Interviewer: What chemical problem does this site pose for a binder?

Designer: It mixes acidic side chains, which are costly to bury without polar partners, with tryptophans and leucines that invite hydrophobic packing. The target is an Activator of HSP90 ATPase 1 family protein from Saprospiraceae. All structures and binding effects discussed here are computed predictions, not measurements.

Interviewer: The target sequence is: MARKQIKLEYIFRASPAIIYTFVTTPECLVRWYCDDVDITGEVYTFIWSNHGEIAYMIDDIEEERVRYKWKNASENEYLEFRIFKADITNETIMEIIDFCDEDEVQETTDLWNTLMVDLKKESGG

The starting nanobody is: QLQLVESGGGLVQAGGSMRLSCAASRNIIKLRMGWHRQAPGKQRELVAKILVGSTSYADSVKGRFTISRDNTKNTVYLQMNSLKVEDTAVYYCAARAQSPGEWYWGQGTQVTVSS

Numbering is sequential along each chain, not by an antibody scheme. Each variant mutates the working design, the best nanobody so far, and is compared with it. What comes of Arg26 to Thr with Tyr104 to Lys?

Designer: Predicted affinity is essentially unchanged, so the starting design stays. In CDR1, Arg26 lies against target Ser49 and Asn50, whereas Thr meets only Ser49 but hydrogen-bonds to its backbone, perhaps an even trade. Binder position 104 only grazes target His51 either way.

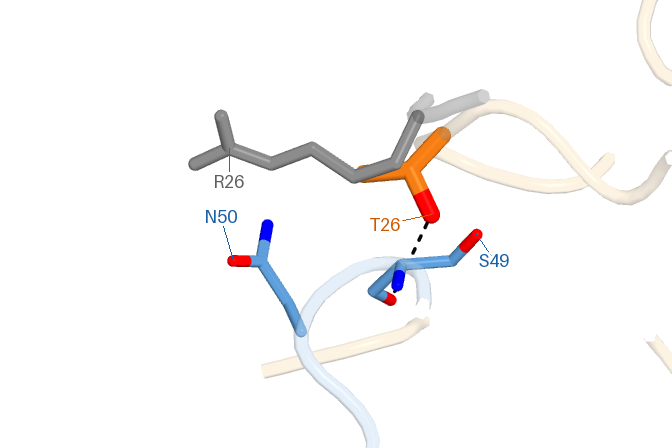
Arg26 to Thr beside target Ser49 and Asn50, with the old side chain gray, the new one orange and target residues blue. In every panel, a dashed line is a polar contact in that particular model; the text follows the consensus of the predictions, so the two can differ.

Interviewer: What about Lys30 to Arg, Lys49 to Ser and Ser99 to Arg?

Designer: Predicted affinity falls sharply, and the variant cannot be placed reliably. Ser cannot replace Lys49's salt bridges to target Asp103 and Glu104, and either arginine might crowd the interface.

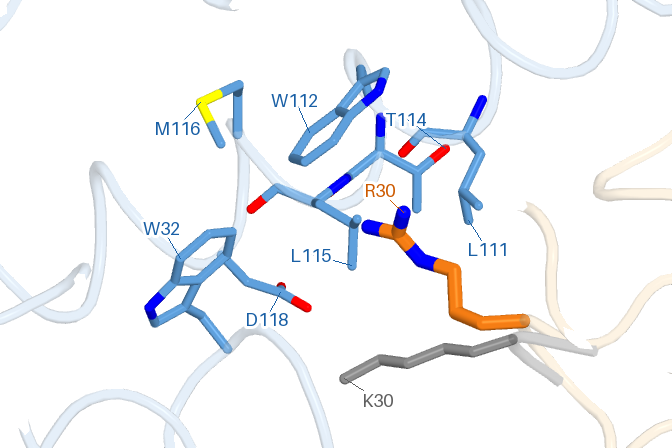
Lys30 to Arg, overlaid on the earlier pose, near target Trp32, Leu115 and Asp118.

Interviewer: And Lys30 to Val, Arg32 to Met and Ser54 to Glu?

Designer: There is a large fall in predicted affinity, with no dependable bound structure. Lys30, Arg32 and Ser54 hydrogen-bond to target Trp32, Thr108 and Asp110 respectively. The replacements probably forfeit those bonds, and Glu would face another acid.

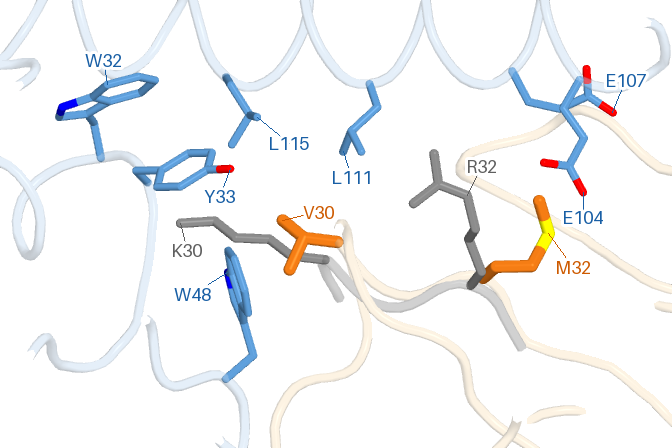
Lys30 to Val and Arg32 to Met near target Trp32, Trp48 and Glu107.

Interviewer: How does Arg96 to Ile with Tyr104 to Asp fare?

Designer: Predicted affinity falls steeply, leaving the binding geometry uncertain. In CDR3, Arg96 pairs with target Glu104. Removing that charge while adding an acid plausibly suits this acidic surface poorly.

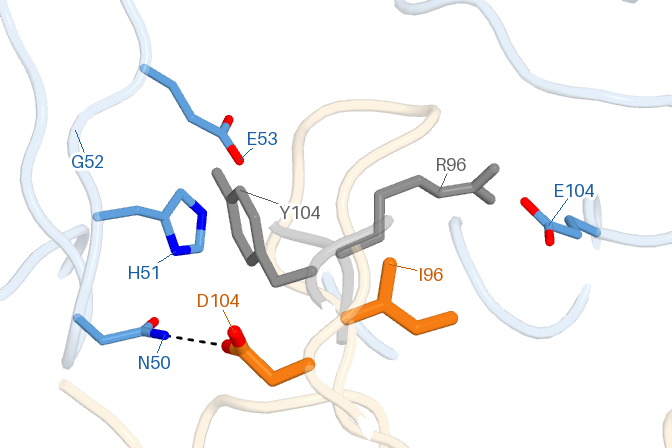
Tyr104 to Asp and Arg96 to Ile near target His51, Glu53 and Glu104.

Interviewer: What happens with Leu31 to Tyr and Ser99 to Arg?

Designer: Predicted affinity falls a long way, and no trustworthy complex emerges. Leu31 rests on target Trp48, while Ser99 hydrogen-bonds to target Arg3 and Glu104. Both replacements add bulk, and the new arginine might repel Arg3.

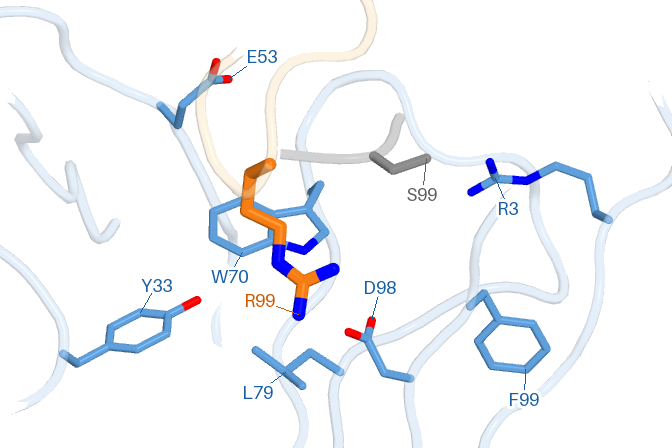
Ser99 to Arg, overlaid on the earlier pose, near target Arg3, Glu53 and Trp70.

Interviewer: And Arg26 to His, Leu31 to Ile and Ala97 to Val?

Designer: Predicted affinity rises greatly, and all three enter the working design. Val97 keeps alanine's contacts with target Trp48 and Glu53 and also reaches His51. His26 preserves the packing against target Ser49 and Asn50, while Ile31 loosens contact with Trp48. Binder Arg32 swaps its bond to target Thr108 for a salt bridge to Glu107. Valine may fill space better, but its contribution is not isolated.

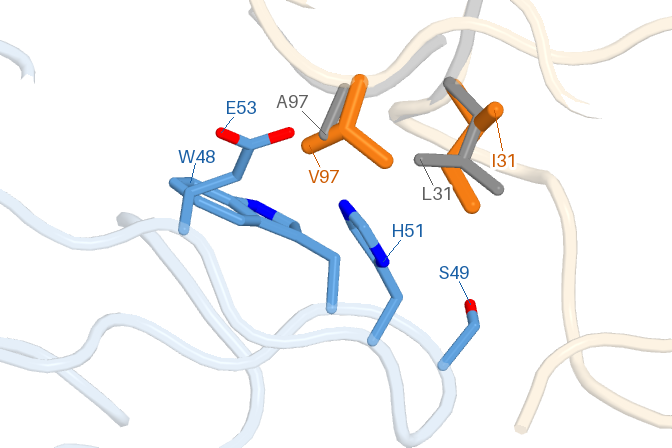
Ala97 to Val and Leu31 to Ile beside target Trp48, Ser49, His51 and Glu53.

Interviewer: What about Lys49 to Arg with Val52 to Leu?

Designer: Predicted affinity rises, and both CDR2 mutations are carried forward. Where lysine pairs with target Asp103 and Glu104, Arg49 adds a salt bridge to Glu107 and a hydrogen bond to the Asp103 backbone. Its broad guanidinium group probably suits clustered acids. Leu52, like valine, rests on target Leu111.

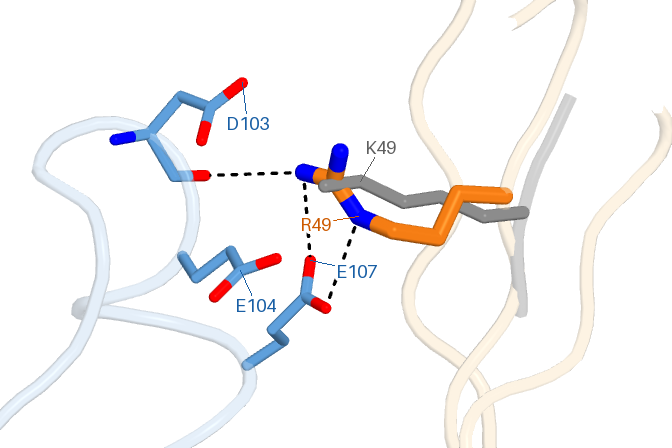
Lys49 to Arg among target Asp103, Glu104 and Glu107.

Interviewer: How about Arg32 to His, Leu52 to Ile and Ser99 to Leu?

Designer: Predicted affinity falls heavily. His32 offers a hydrogen bond to target Glu107 in place of arginine's salt bridges. Leu99 loses serine's bond to target Arg3 and its packing against Cys100. These losses seem to outweigh Ile52's added contact with target Thr114.

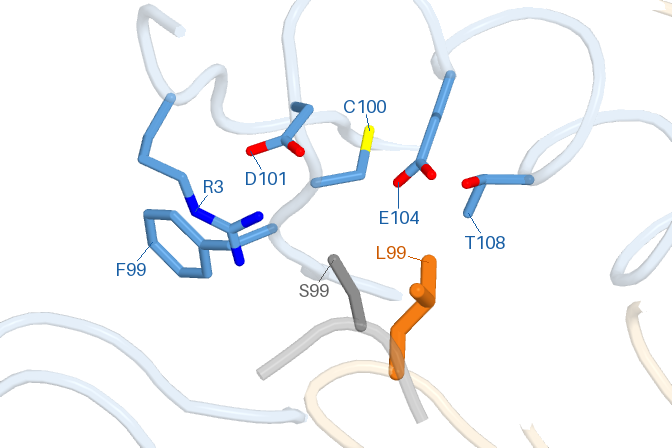
Ser99 to Leu near target Arg3, Cys100, Glu104 and Thr108.

Interviewer: And Asn27 to Arg, Leu51 to Ala and Gln98 to Thr?

Designer: The fall in predicted affinity is large. Arg27 gains a salt bridge to target Asp35 and Thr98 a hydrogen bond to target Glu53, but Ala51 no longer reaches target Leu111. Losing that hydrophobic cover may cost more than the polar gains return.

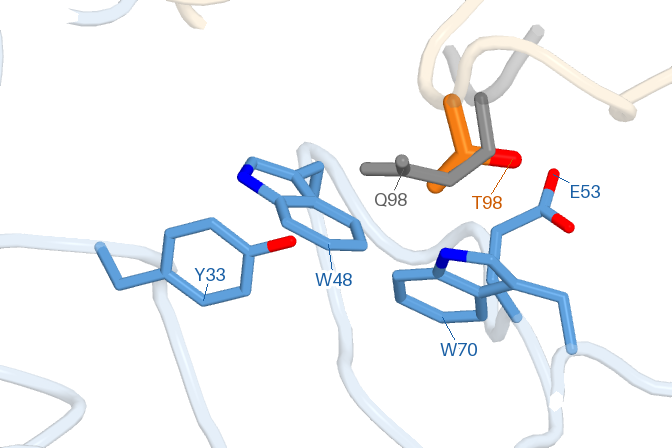
Gln98 to Thr beside target Trp48, Glu53 and Trp70.

Interviewer: What follows from Arg49 to Lys, Val97 to Ala and Pro100 to Ile?

Designer: Predicted affinity falls. The two reversions give up contacts with target Glu107 and His51 respectively, consistent with the earlier gains. Ile100 touches target Trp70 and Ala73 as proline does, though it may leave the loop more flexible.

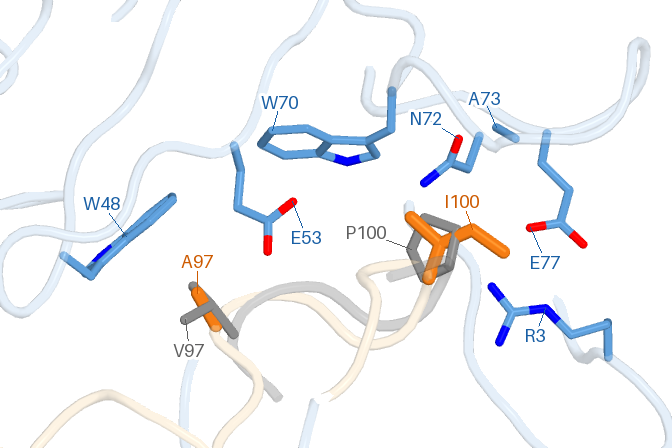
Pro100 to Ile and Val97 to Ala near target Trp48, Trp70 and Ala73.

Interviewer: What about Leu52 to His, Arg96 to Asn and Val97 to Leu?

Designer: Predicted affinity falls sharply, with no reliable pose to inspect. Asn96 cannot form the salt bridge to target Glu104, His52 would bring polarity to target Leu111, and Leu97 may fit poorly against target Trp48.

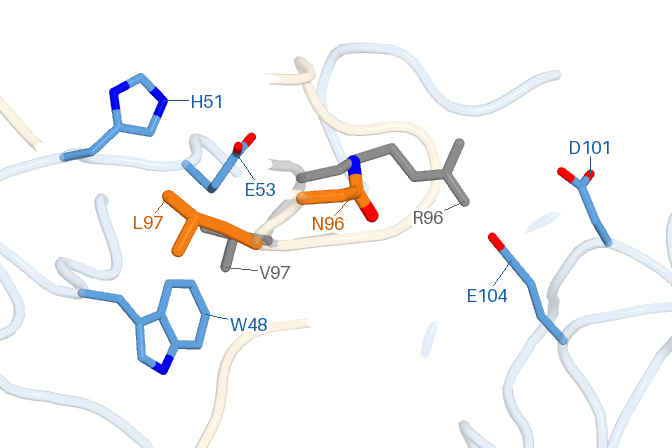
Val97 to Leu and Arg96 to Asn near target Trp48, His51 and Glu104.

Interviewer: And Asn27 to Gln with Gln98 to Ile?

Designer: With this pair predicted affinity rises, so both join the working design. Gln27 keeps the backbone hydrogen bond to target Ser49 and bonds to it through the side chain too. Ile98 retains contact with target Glu53 and Trp70 and adds Trp48, plausibly a good setting for a branched hydrocarbon. Either mutation could be responsible.

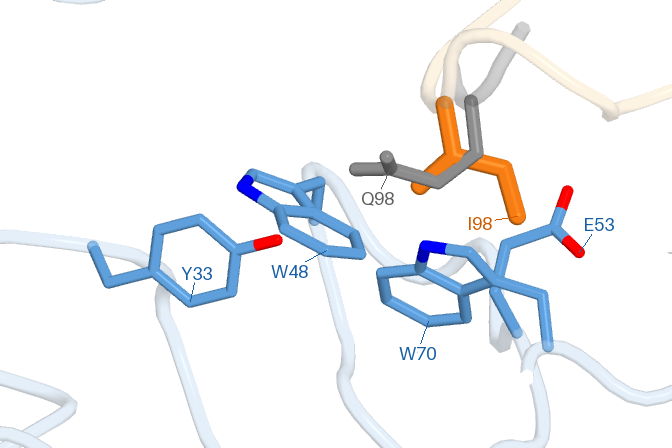
Gln98 to Ile among target Tyr33, Trp48, Glu53 and Trp70.

Interviewer: How does Leu51 to Asn with Arg96 to His fare?

Designer: Predicted affinity falls steeply. His96 has no lasting contact to replace the salt bridge to target Glu104. Asn51 bonds to the backbone of target Glu107 and still touches Leu111, but an amide is probably a poorer partner for that leucine.

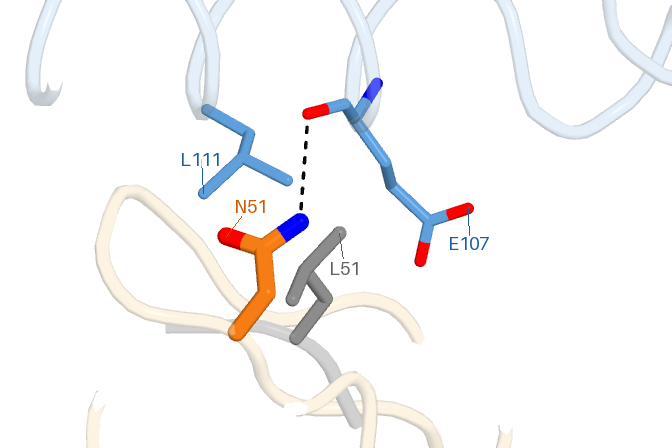
Leu51 to Asn beside target Glu107 and Leu111.

Interviewer: What about Arg32 to Asn, Val97 to Tyr and Ser99 to Trp?

Designer: Predicted affinity falls, and the nanobody shifts on the target. Asn32 loses arginine's links to target Glu107 and Thr108, while Tyr97 stays against target Trp48 and His51. Trp99 leaves target Phe99 and Cys100 for Thr108, Leu111 and Leu115, so its bulk may drive the shift.

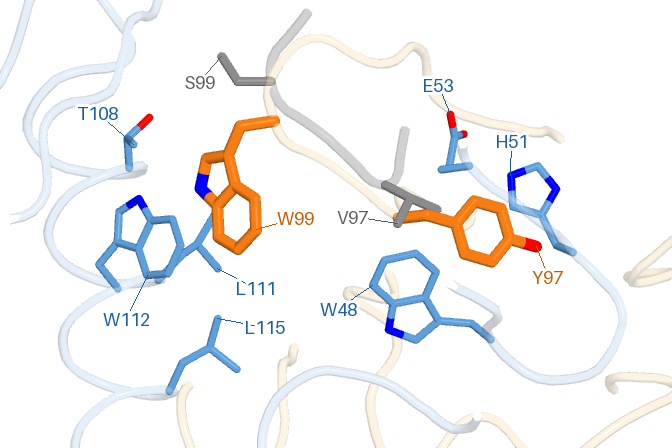
Ser99 to Trp and Val97 to Tyr near target Trp48, His51, Leu111 and Leu115.

Interviewer: And Gln27 to Leu with Leu51 to Tyr?

Designer: The pair brings a large fall in predicted affinity. Leu27 keeps the backbone bond to target Ser49 but cannot make the side-chain one. Tyr51 loses packing against target Glu107, and binder Leu52 slips off target Leu111, suggesting the ring disturbs the fit of CDR2.

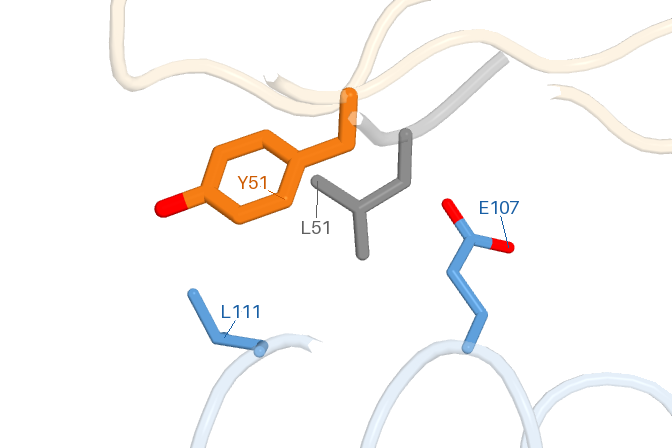
Leu51 to Tyr beside target Glu107 and Leu111.

Interviewer: What comes of His26 to Thr, Leu51 to Lys and Ser54 to His?

Designer: Predicted affinity falls greatly, which the contacts do not fully explain. Thr26 exchanges packing for a hydrogen bond to target Ser49, Lys51 still meets target Glu107 and Leu111, and His54 still bonds to target Asp110. Burying lysine's charge could be costly.

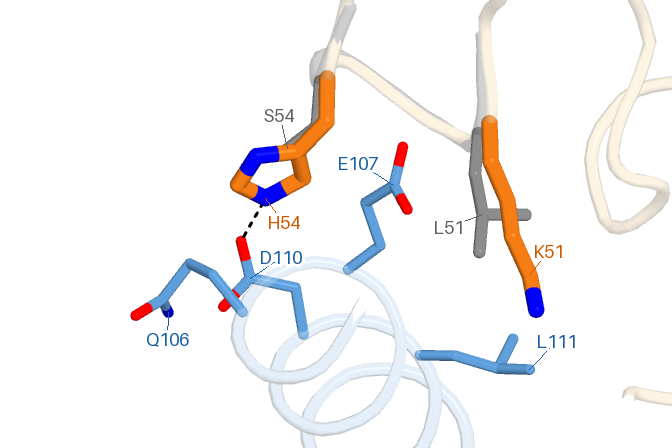
Ser54 to His and Leu51 to Lys near target Glu107, Asp110 and Leu111.

Interviewer: How about His26 to Ala with Pro100 to Lys?

Designer: Here predicted affinity falls a long way. Ala26 loses touch with target Asn50, and Lys100 with target Trp70. Proline's ring probably suits that aromatic surface better than a flexible, charged chain.

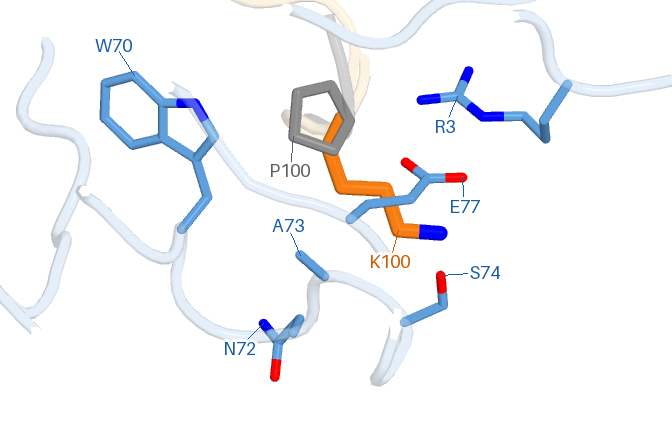
Pro100 to Lys near target Trp70, Asn72 and Ala73.

Interviewer: And His26 to Arg with Lys30 to Phe?

Designer: Predicted affinity falls. Arg26 keeps histidine's contacts, which points toward Phe30 as the likelier cause. It touches target Leu111 but gives up lysine's packing against target Leu115 and its salt bridge to Asp118.

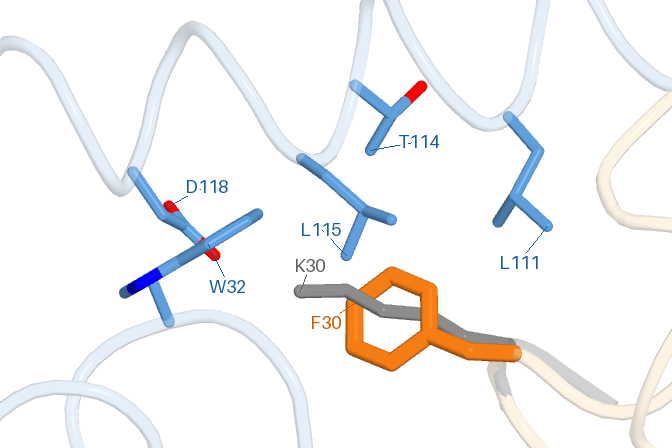
Lys30 to Phe near target Leu111, Leu115 and Asp118.

Interviewer: Which design is best overall?

Designer: The one carrying Arg26 to His, Asn27 to Gln, Leu31 to Ile, Lys49 to Arg, Val52 to Leu, Ala97 to Val and Gln98 to Ile. Its predicted affinity is far above the starting design's, and its interface is modelled with confidence.

Its sequence is: QLQLVESGGGLVQAGGSMRLSCAASHQIIKIRMGWHRQAPGKQRELVARILLGSTSYADSVKGRFTISRDNTKNTVYLQMNSLKVEDTAVYYCAARVISPGEWYWGQGTQVTVSS

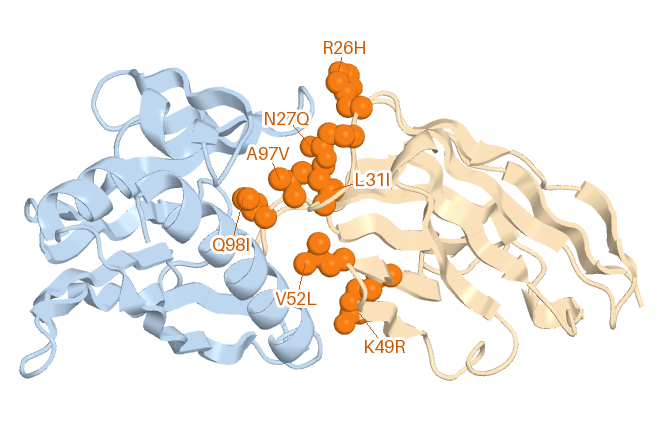
The whole final complex, with the target pale blue, the binder pale orange and side chains that differ from the start as orange spheres.

Interviewer: What does this target want from a binder?

Designer: The predictions favor arginines at binder positions 32, 49 and 96, facing the cluster of target Asp103, Glu104 and Glu107, and Lys30 reaching target Asp118. They favor medium-sized hydrophobic side chains alongside: binder Leu51 and Leu52 over target Leu111, and binder Val97, Ile98 and Pro100 across target Trp48 and Trp70. Polar binder residues complete the interface, with His26 and Gln27 at target Ser49, Ser54 at target Asp110, and a small Ser99 at the backbone of target Phe99.

They disfavor removing those positive charges, enlarging binder Ser99, or replacing binder Leu51 or Pro100, and new contacts elsewhere need not compensate. Because every variant combines mutations, each single-position preference remains an inference.